Mutations in a nanobody designed against an acyl carrier protein

The target was an acyl carrier protein from the Terrabacteria group: MENKKIMVGEVIKLISEVCEIPEEKISGKSNLTTDLELESLDIVTLISECEERYHITVPDKDIKTFQTVNDIVEYLNK

The starting binder was a 123-residue nanobody: QVQLVETGGGLVQAGGSLRLSCAASGSISRIVYLGWFRQAPGKEREFVATIVSNSDKTYYADSVKGRFTISRDNGKNMVYLQMHSLKPEDTAIYYCAASKNLGPDDPEKFQYWGQGTQVTVSS

Structure prediction before any mutation:
Amino acid sequence: MENKKIMVGEVIKLISEVCEIPEEKISGKSNLTTDLELESLDIVTLISECEERYHITVPDKDIKTFQTVNDIVEYLNK
Amino acid sequence: QVQLVETGGGLVQAGGSLRLSCAASGSISRIVYLGWFRQAPGKEREFVATIVSNSDKTYYADSVKGRFTISRDNGKNMVYLQMHSLKPEDTAIYYCAASKNLGPDDPEKFQYWGQGTQVTVSS
């Protein structure tokens, strides 16, 4: 069983693929709604993809706390 | 604009079953949650069950887990609530609802509501 830290670059690539935003426009500090202009459906879709890729479950109460890309990265590494 | 029309309500004996249907139409492409809330006389509207519009992920109130099943068709325009083992406390007006917001169990996050269908469970 491998235990690997998930890097911000991995999450940026995932966001770029799911939300169709160029990677160069995304950073760890990017705000999901104000900088990346994601709607709630985009956020839920992105988190669903994270759940499948990383084999985790993300409760709604935790989804509501995500403001930046880094928030997602930190969540995935806890 | 989203329109929601419920069907399937009625009178049923305790222990019985009922299936509610909701037809959604209009500008539904950006809806994230579809589902059901209910309101008994003298009480606030309460969460029953919701489903993510583009997946099989579901949320249930603790009071209905194991008894109710929410589902949707592949086209995202029909949502169903299959109710089993009905109890008198399930008696309420059941509302189909849709949301563009996070918060699948919070009625204040839902923008679109049907007219409601009465479910009455007799003892």
């Amino acid at each position: 069983m491998e235990n690997k830290k998930i890097m911000v670059g991995e999450v940026i690539k995932l966001i770029s693929e799911v939300c169709e935003i160029p990677e160069e426009k995304i950073s760890g500090k990017s705000n999901l709604t104000t900088d990346l202009e994601l709607e709630s459906l985009d956020i839920v879709t992105l988190i669903s993809e994270c759940e499948e890729r990383y084999h985790i479950t993300v409760p709604d109460k935790d989804i509501k706390t995500f403001q930046t890309v880094n928030d997602i990265v930190e969540y995935l590494n806890k | 604009q989203v329109q929601l029309v419920e069907t399937g309500g009625g009178l049923v004996q305790a222990g019985g079953s009922l299936r509610l249907s909701c037809a959604a139409s209009g500008s539904i492409s950006r809806i994230v949650y579809l589902g059901w809330f209910r309101q008994a006389p003298g009480k606030e509207r309460e969460f029953v069950a919701t489903i993510v519009s583009n997946s099989d992920k579901t949320y249930y109130a603790d009071s209905v887990k194991g008894r109710f099943t929410i589902s949707r068709d592949n086209g995202k325009n029909m949502v169903y609530l299959q109710m089993h083992s009905l109890k008198p406390e399930d008696t309420a007006i059941y509302y189909c609802a849709a949301s563009k917001n996070l918060g699948p169990d919070d009625p204040e996050k839902f923008q679109y509501w049907g007219q409601g269908t009465q479910v009455t469970v007799s003892s």

The site was largely helical, with hydrophobic target residues Leu41, Val44 and Ile63 among the acidic Glu39, Asp42, Glu51 and Asp60 and the basic Lys64. All three binder loops, CDR1 to CDR3, reached it. Numbering is sequential along each chain, not by an antibody scheme. All structures and binding changes were computed, and none was measured. Each step was compared with the reference, the best design up to that point.

Step 1 changed binder Val52 to Leu, Leu102 to Arg and Pro104 to Ser, and predicted affinity fell sharply. No reliable complex emerged. In the reference, Val52 (CDR2) lay against target Val44, while in CDR3 Leu102 met Ser40, Ile63 and Lys64, and Pro104 met Asp60. Arginine may have been unwelcome beside Lys64.

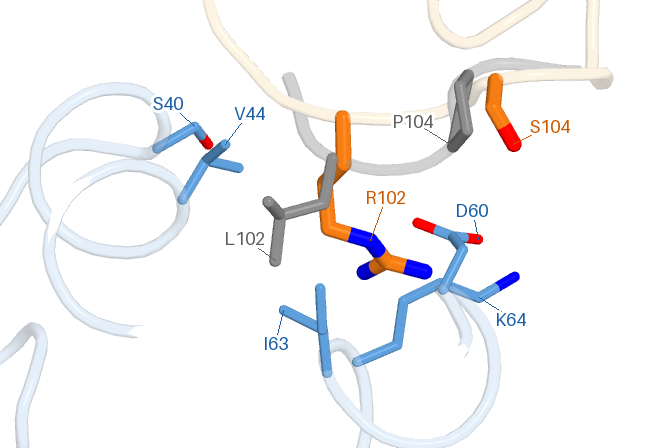
Leu102 to Arg and Pro104 to Ser overlaid on the reference pose near target Ile63, Lys64 and Asp60, with old side chains gray, new ones orange and target residues blue. In every panel, a dashed line is a polar contact in that particular model; the text counts only contacts that most of the models share.

Step 2, Val32 to Glu with Leu102 to Asp, was predicted to be severely damaging. Val32 in CDR1 had rested against target Ser40, Leu41 and Val44. The variant could not be placed reliably, perhaps because both mutations brought charge to largely nonpolar contacts.

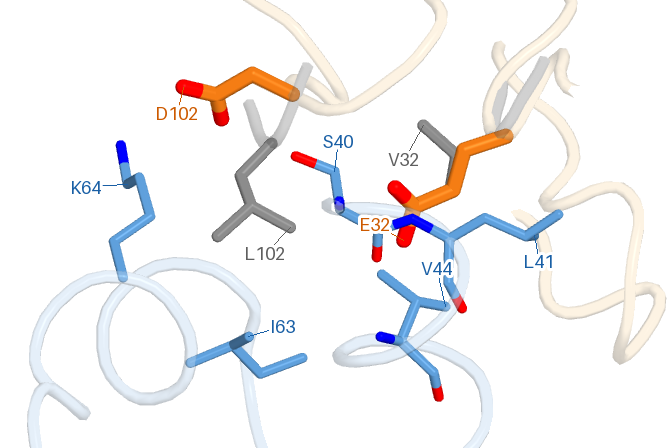
Val32 to Glu and Leu102 to Asp overlaid on the reference pose near target Leu41, Val44 and Ile63.

Step 3 combined Ser29 to Asn, Arg30 to Leu and Lys57 to Arg, with a strongly negative predicted effect. The binding mode became uncertain. Leucine could not reproduce the salt bridges from Arg30 to target Glu39 and Asp42, a plausible but unisolated cause.

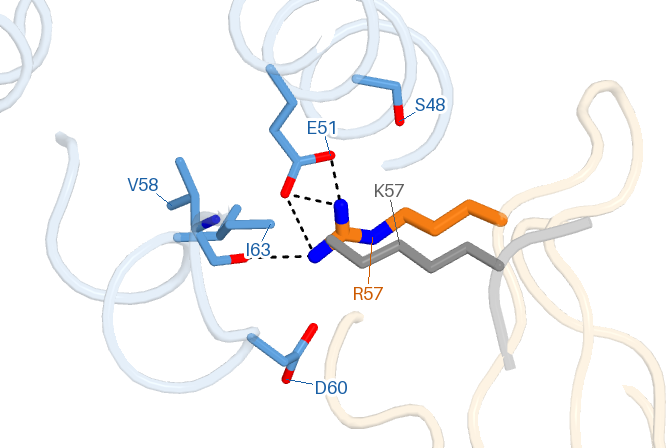
Lys57 to Arg near target Glu51 and Val58.

In step 4, Ile31 to Glu, Val52 to Thr and Pro104 to Lys were expected to reduce affinity greatly. Polar groups replaced nonpolar ones that had grazed target Leu41 and contacted Val44 and Asp60. Without a dependable structure, the loss could not be apportioned.

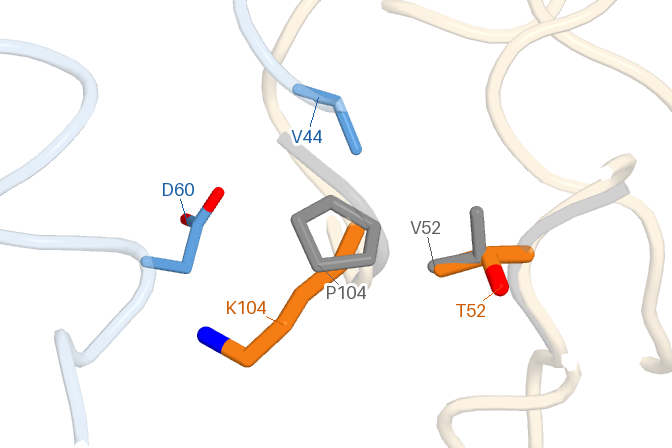
Val52 to Thr and Pro104 to Lys overlaid on the reference pose near target Val44 and Asp60.

Step 5 introduced Asn54 to Thr, Tyr59 to Arg and Pro104 to His, and predicted affinity was far lower. Asn54 had hydrogen-bonded to target Thr45, and the other two had bordered Asp60. The variant found no clear orientation, leaving the cause open.

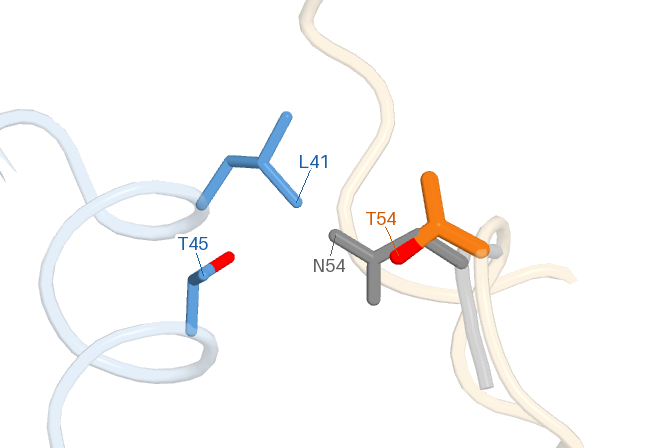
Asn54 to Thr overlaid on the reference pose near target Leu41 and Thr45.

Step 6 made Asn54 to Phe, Leu102 to Ile and Lys109 to Glu, which together were predicted to be advantageous. Phe54 traded the hydrogen bond for contact across target Leu41, Val44, Thr45 and Ser48. Ile102 lost a backbone hydrogen bond to Ser40 but additionally reached Val44 and Asp60, while Val52 left Val44. Glu109 in CDR3, previously without a steady partner, formed a salt bridge with Lys64. Broader nonpolar coverage and charge pairing may both have helped, and this design became the reference.

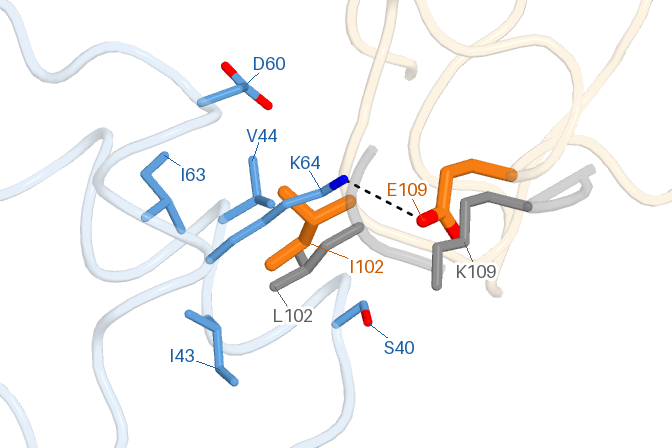
Leu102 to Ile and Lys109 to Glu near target Val44, Ile63 and Lys64.

Step 7 tested Lys57 to Arg alone, and predicted affinity fell. Both side chains formed a salt bridge with target Glu51, so the contacts did not explain the decline.

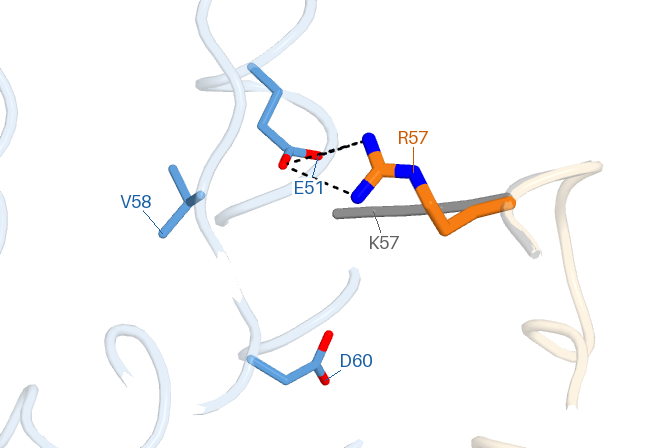
Lys57 to Arg near target Glu51, Val58 and Asp60.

In step 8, Val52 to Ile and Pro104 to Tyr were expected to enhance affinity. Ile52 restored contact with target Val44. Tyr104 still lay against Asp60 and added a backbone hydrogen bond to it, as did binder Gly103, while binder Tyr33 also reached Asp60. Replacing proline supplies a backbone NH, which probably suited the carboxylate. Both mutations were carried forward.

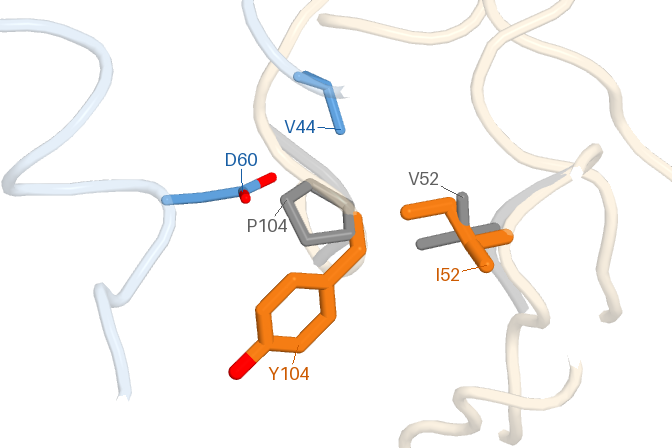
Val52 to Ile and Pro104 to Tyr near target Val44 and Asp60.

Step 9, Ser29 to Trp, had a negative predicted effect. Like serine, the large ring only brushed target Leu41. It gained no contact, and the reason for the loss was unclear.

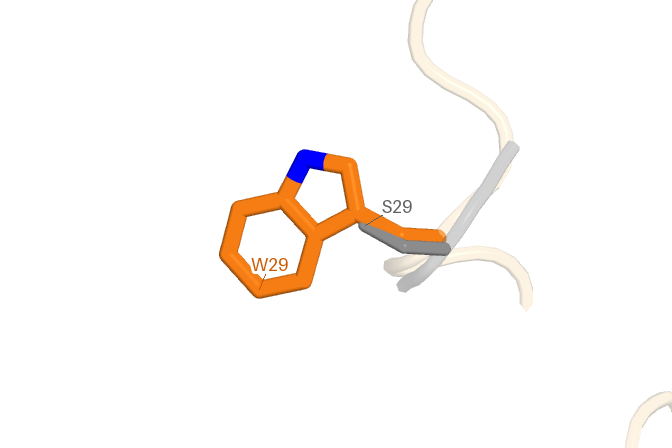
Ser29 to Trp, with no target residue close enough to be drawn.

Step 10 paired Ile31 to Phe with Gly103 to Arg, and predicted affinity dropped steeply. No trustworthy complex was obtained. Ile31 had been marginal to target Leu41, whereas the Gly103 backbone had bonded to Asp60, an arrangement that a side chain might disturb.

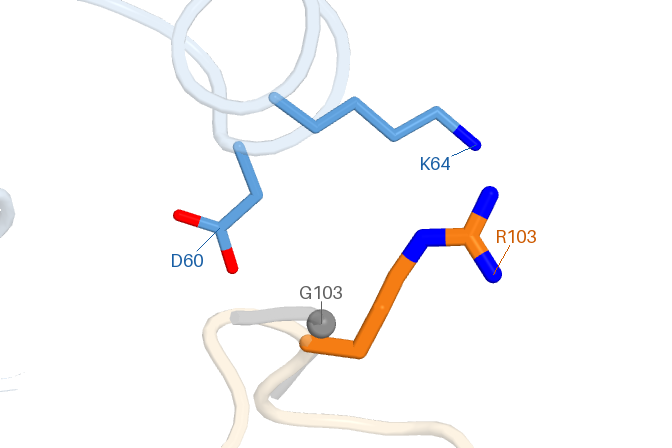
Gly103 to Arg near target Asp60 and Lys64.

In step 11, Arg30 to Tyr, Ile31 to Ser and Phe54 to Ile were predicted to be highly damaging. Tyr30 lost the salt bridges to target Glu39 and Asp42 and the contact with Leu41. Ile54 reached only Leu41, and Ser31 remained peripheral. Binder Lys100 lost its backbone hydrogen bond to Ser40, although Tyr33 gained Val44. Lost charge pairing and reduced coverage of the helix probably both mattered.

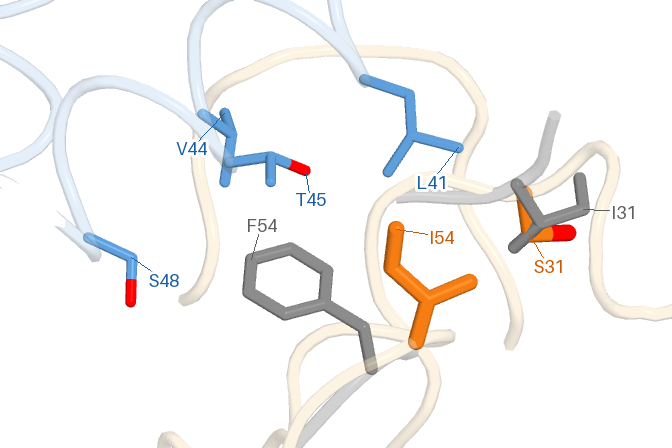
Phe54 to Ile and Ile31 to Ser near target Leu41, Val44, Thr45 and Ser48.

Step 12, Tyr104 to Phe, was predicted to be tolerated, with essentially unchanged affinity. The contact and backbone hydrogen bond with target Asp60 persisted, suggesting that the hydroxyl was dispensable. The reference kept tyrosine.

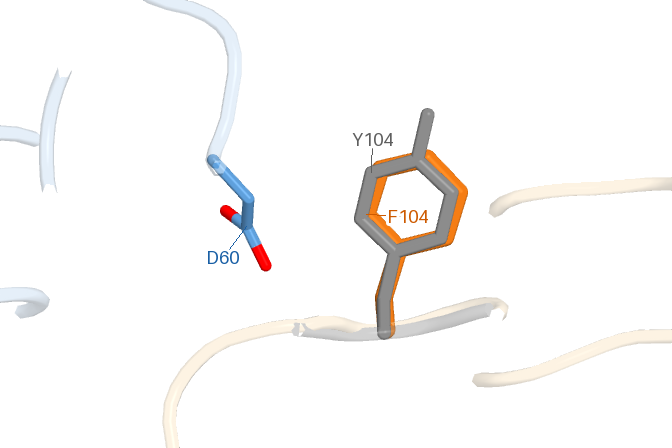
Tyr104 to Phe beside target Asp60.

With Ile52 to Arg in step 13, predicted affinity rose. Arginine preserved the contact with target Val44 and added a salt bridge to Glu51. Its aliphatic stem and charged tip apparently suited this boundary between nonpolar and acidic surface, and it was retained.

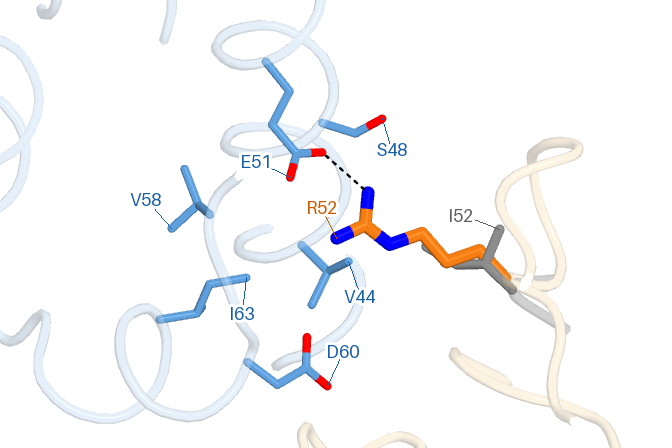
Ile52 to Arg near target Val44, Ser48 and Glu51.

Step 14 combined Ser29 to Pro and Lys57 to Thr, and predicted affinity was higher. Neither new residue touched the target steadily, and the bridge from binder position 57 to target Glu51 disappeared, while Arg30 gained close contact with Glu39. Proline may have steadied CDR1, or Arg52 may have made Lys57 redundant. The pair entered the reference without being separated.

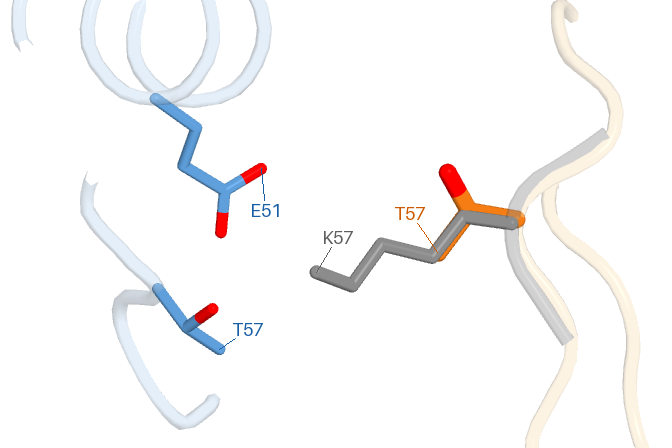
Lys57 to Thr near target Glu51 and Thr57.

Step 15, Val32 to Ile, was expected to reduce affinity. Isoleucine met the same target residues, Ser40, Leu41 and Val44, but Arg30 lost its close packing with Glu39. The extra bulk may have shifted CDR1.

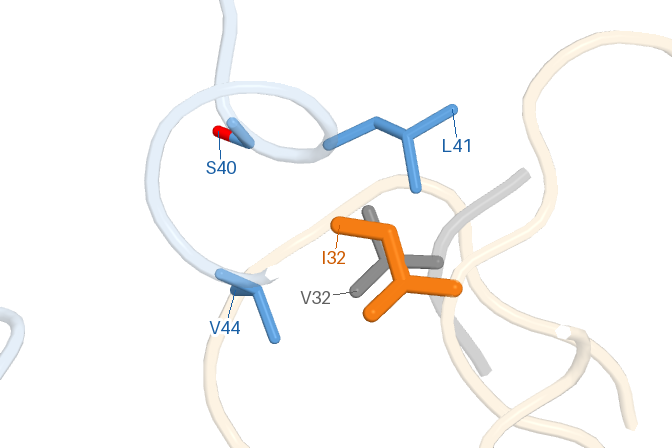
Val32 to Ile against target Ser40, Leu41 and Val44.

For step 16, Ile31 to His, Tyr104 to Glu and Glu109 to Leu, the predicted effect was strongly negative. The complex could not be modelled with confidence. Glu104 would bring like charge to target Asp60, and Leu109 could not pair with Lys64; either may have contributed.

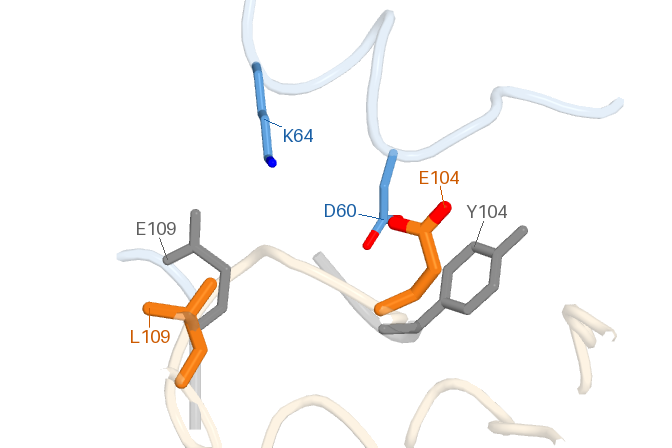
Tyr104 to Glu and Glu109 to Leu near target Asp60 and Lys64.

Step 17 made Arg30 to Lys, Val32 to Gly and Gly103 to Arg, giving a much lower predicted affinity. No reliable binding mode remained. Lysine conserved the charge facing target Glu39 and Asp42, but Gly32 removed the side chain covering Leu41 and Val44, and Arg103 may have disturbed the approach to Asp60.

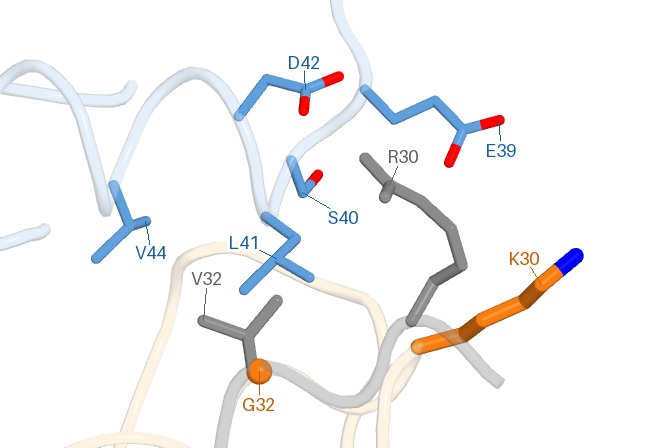
Arg30 to Lys and Val32 to Gly overlaid on the reference pose near target Glu39, Leu41, Asp42 and Val44.

In step 18, Gly103 to Ala was predicted to be very damaging. Alanine lost the backbone hydrogen bond and only skimmed target Asp60. The bridge from Glu109 to Lys64 also broke, although Ile102 reached Ile43. Even a methyl group apparently reshaped CDR3, consistent with both Arg103 variants.

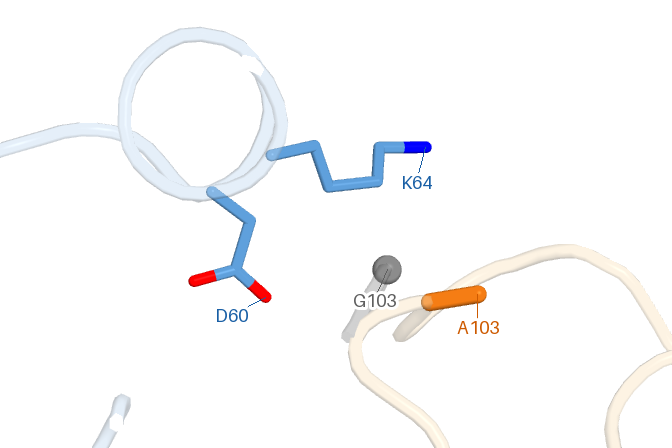
Gly103 to Ala near target Asp60 and Lys64.

Step 19, Asn101 to Ser, left predicted affinity about the same. Both residues made only glancing contact with target Ser40, so little was probably at stake. The reference kept asparagine.

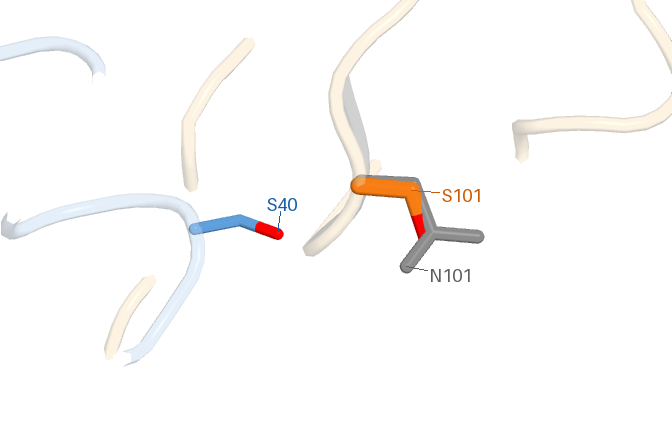
Asn101 to Ser near target Ser40.

The best design was that of step 14, with a confidently modelled interface and far higher predicted affinity than the start. It carried Pro29, Arg52, Phe54, Thr57, Ile102, Tyr104 and Glu109: QVQLVETGGGLVQAGGSLRLSCAASGSIPRIVYLGWFRQAPGKEREFVATIRSFSDTTYYADSVKGRFTISRDNGKNMVYLQMHSLKPEDTAIYYCAASKNIGYDDPEEFQYWGQGTQVTVSS

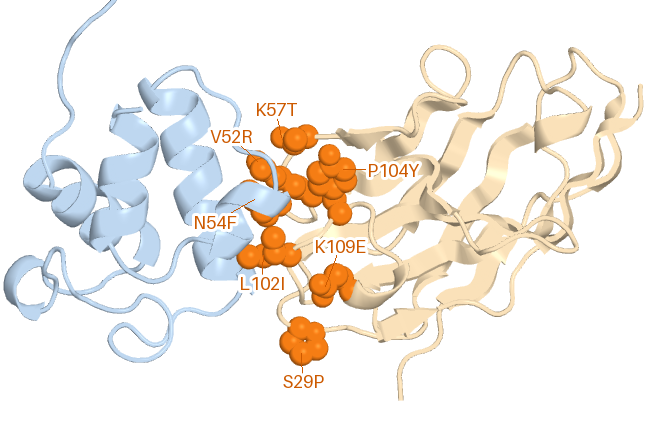
The final complex, with the target pale blue, the binder pale orange and side chains differing from the start as orange spheres.

The predictions favored nonpolar cover for the target surface around Leu41, Val44 and Ile63: compact valine at binder position 32, an aromatic ring at 54 and isoleucine at 102. Around it they favored complementary charges, with binder Arg30 facing Glu39 and Asp42, Arg52 bridging to Glu51 and hydrogen-bonding to Ser48, and Glu109 facing Lys64. Target Asp60 was best served by binder Tyr33 and the backbones of Gly103 and an aromatic residue at 104. Support for positions 30, 54, 102 and 109 came only from combined mutations.

The predictions disfavored a side chain at binder position 103, extra bulk at 32, tryptophan at 29 and arginine at 57. Less certainly, they also argued against charge at 32 or 102, an acid at 104 and loss of the positive charge at 30.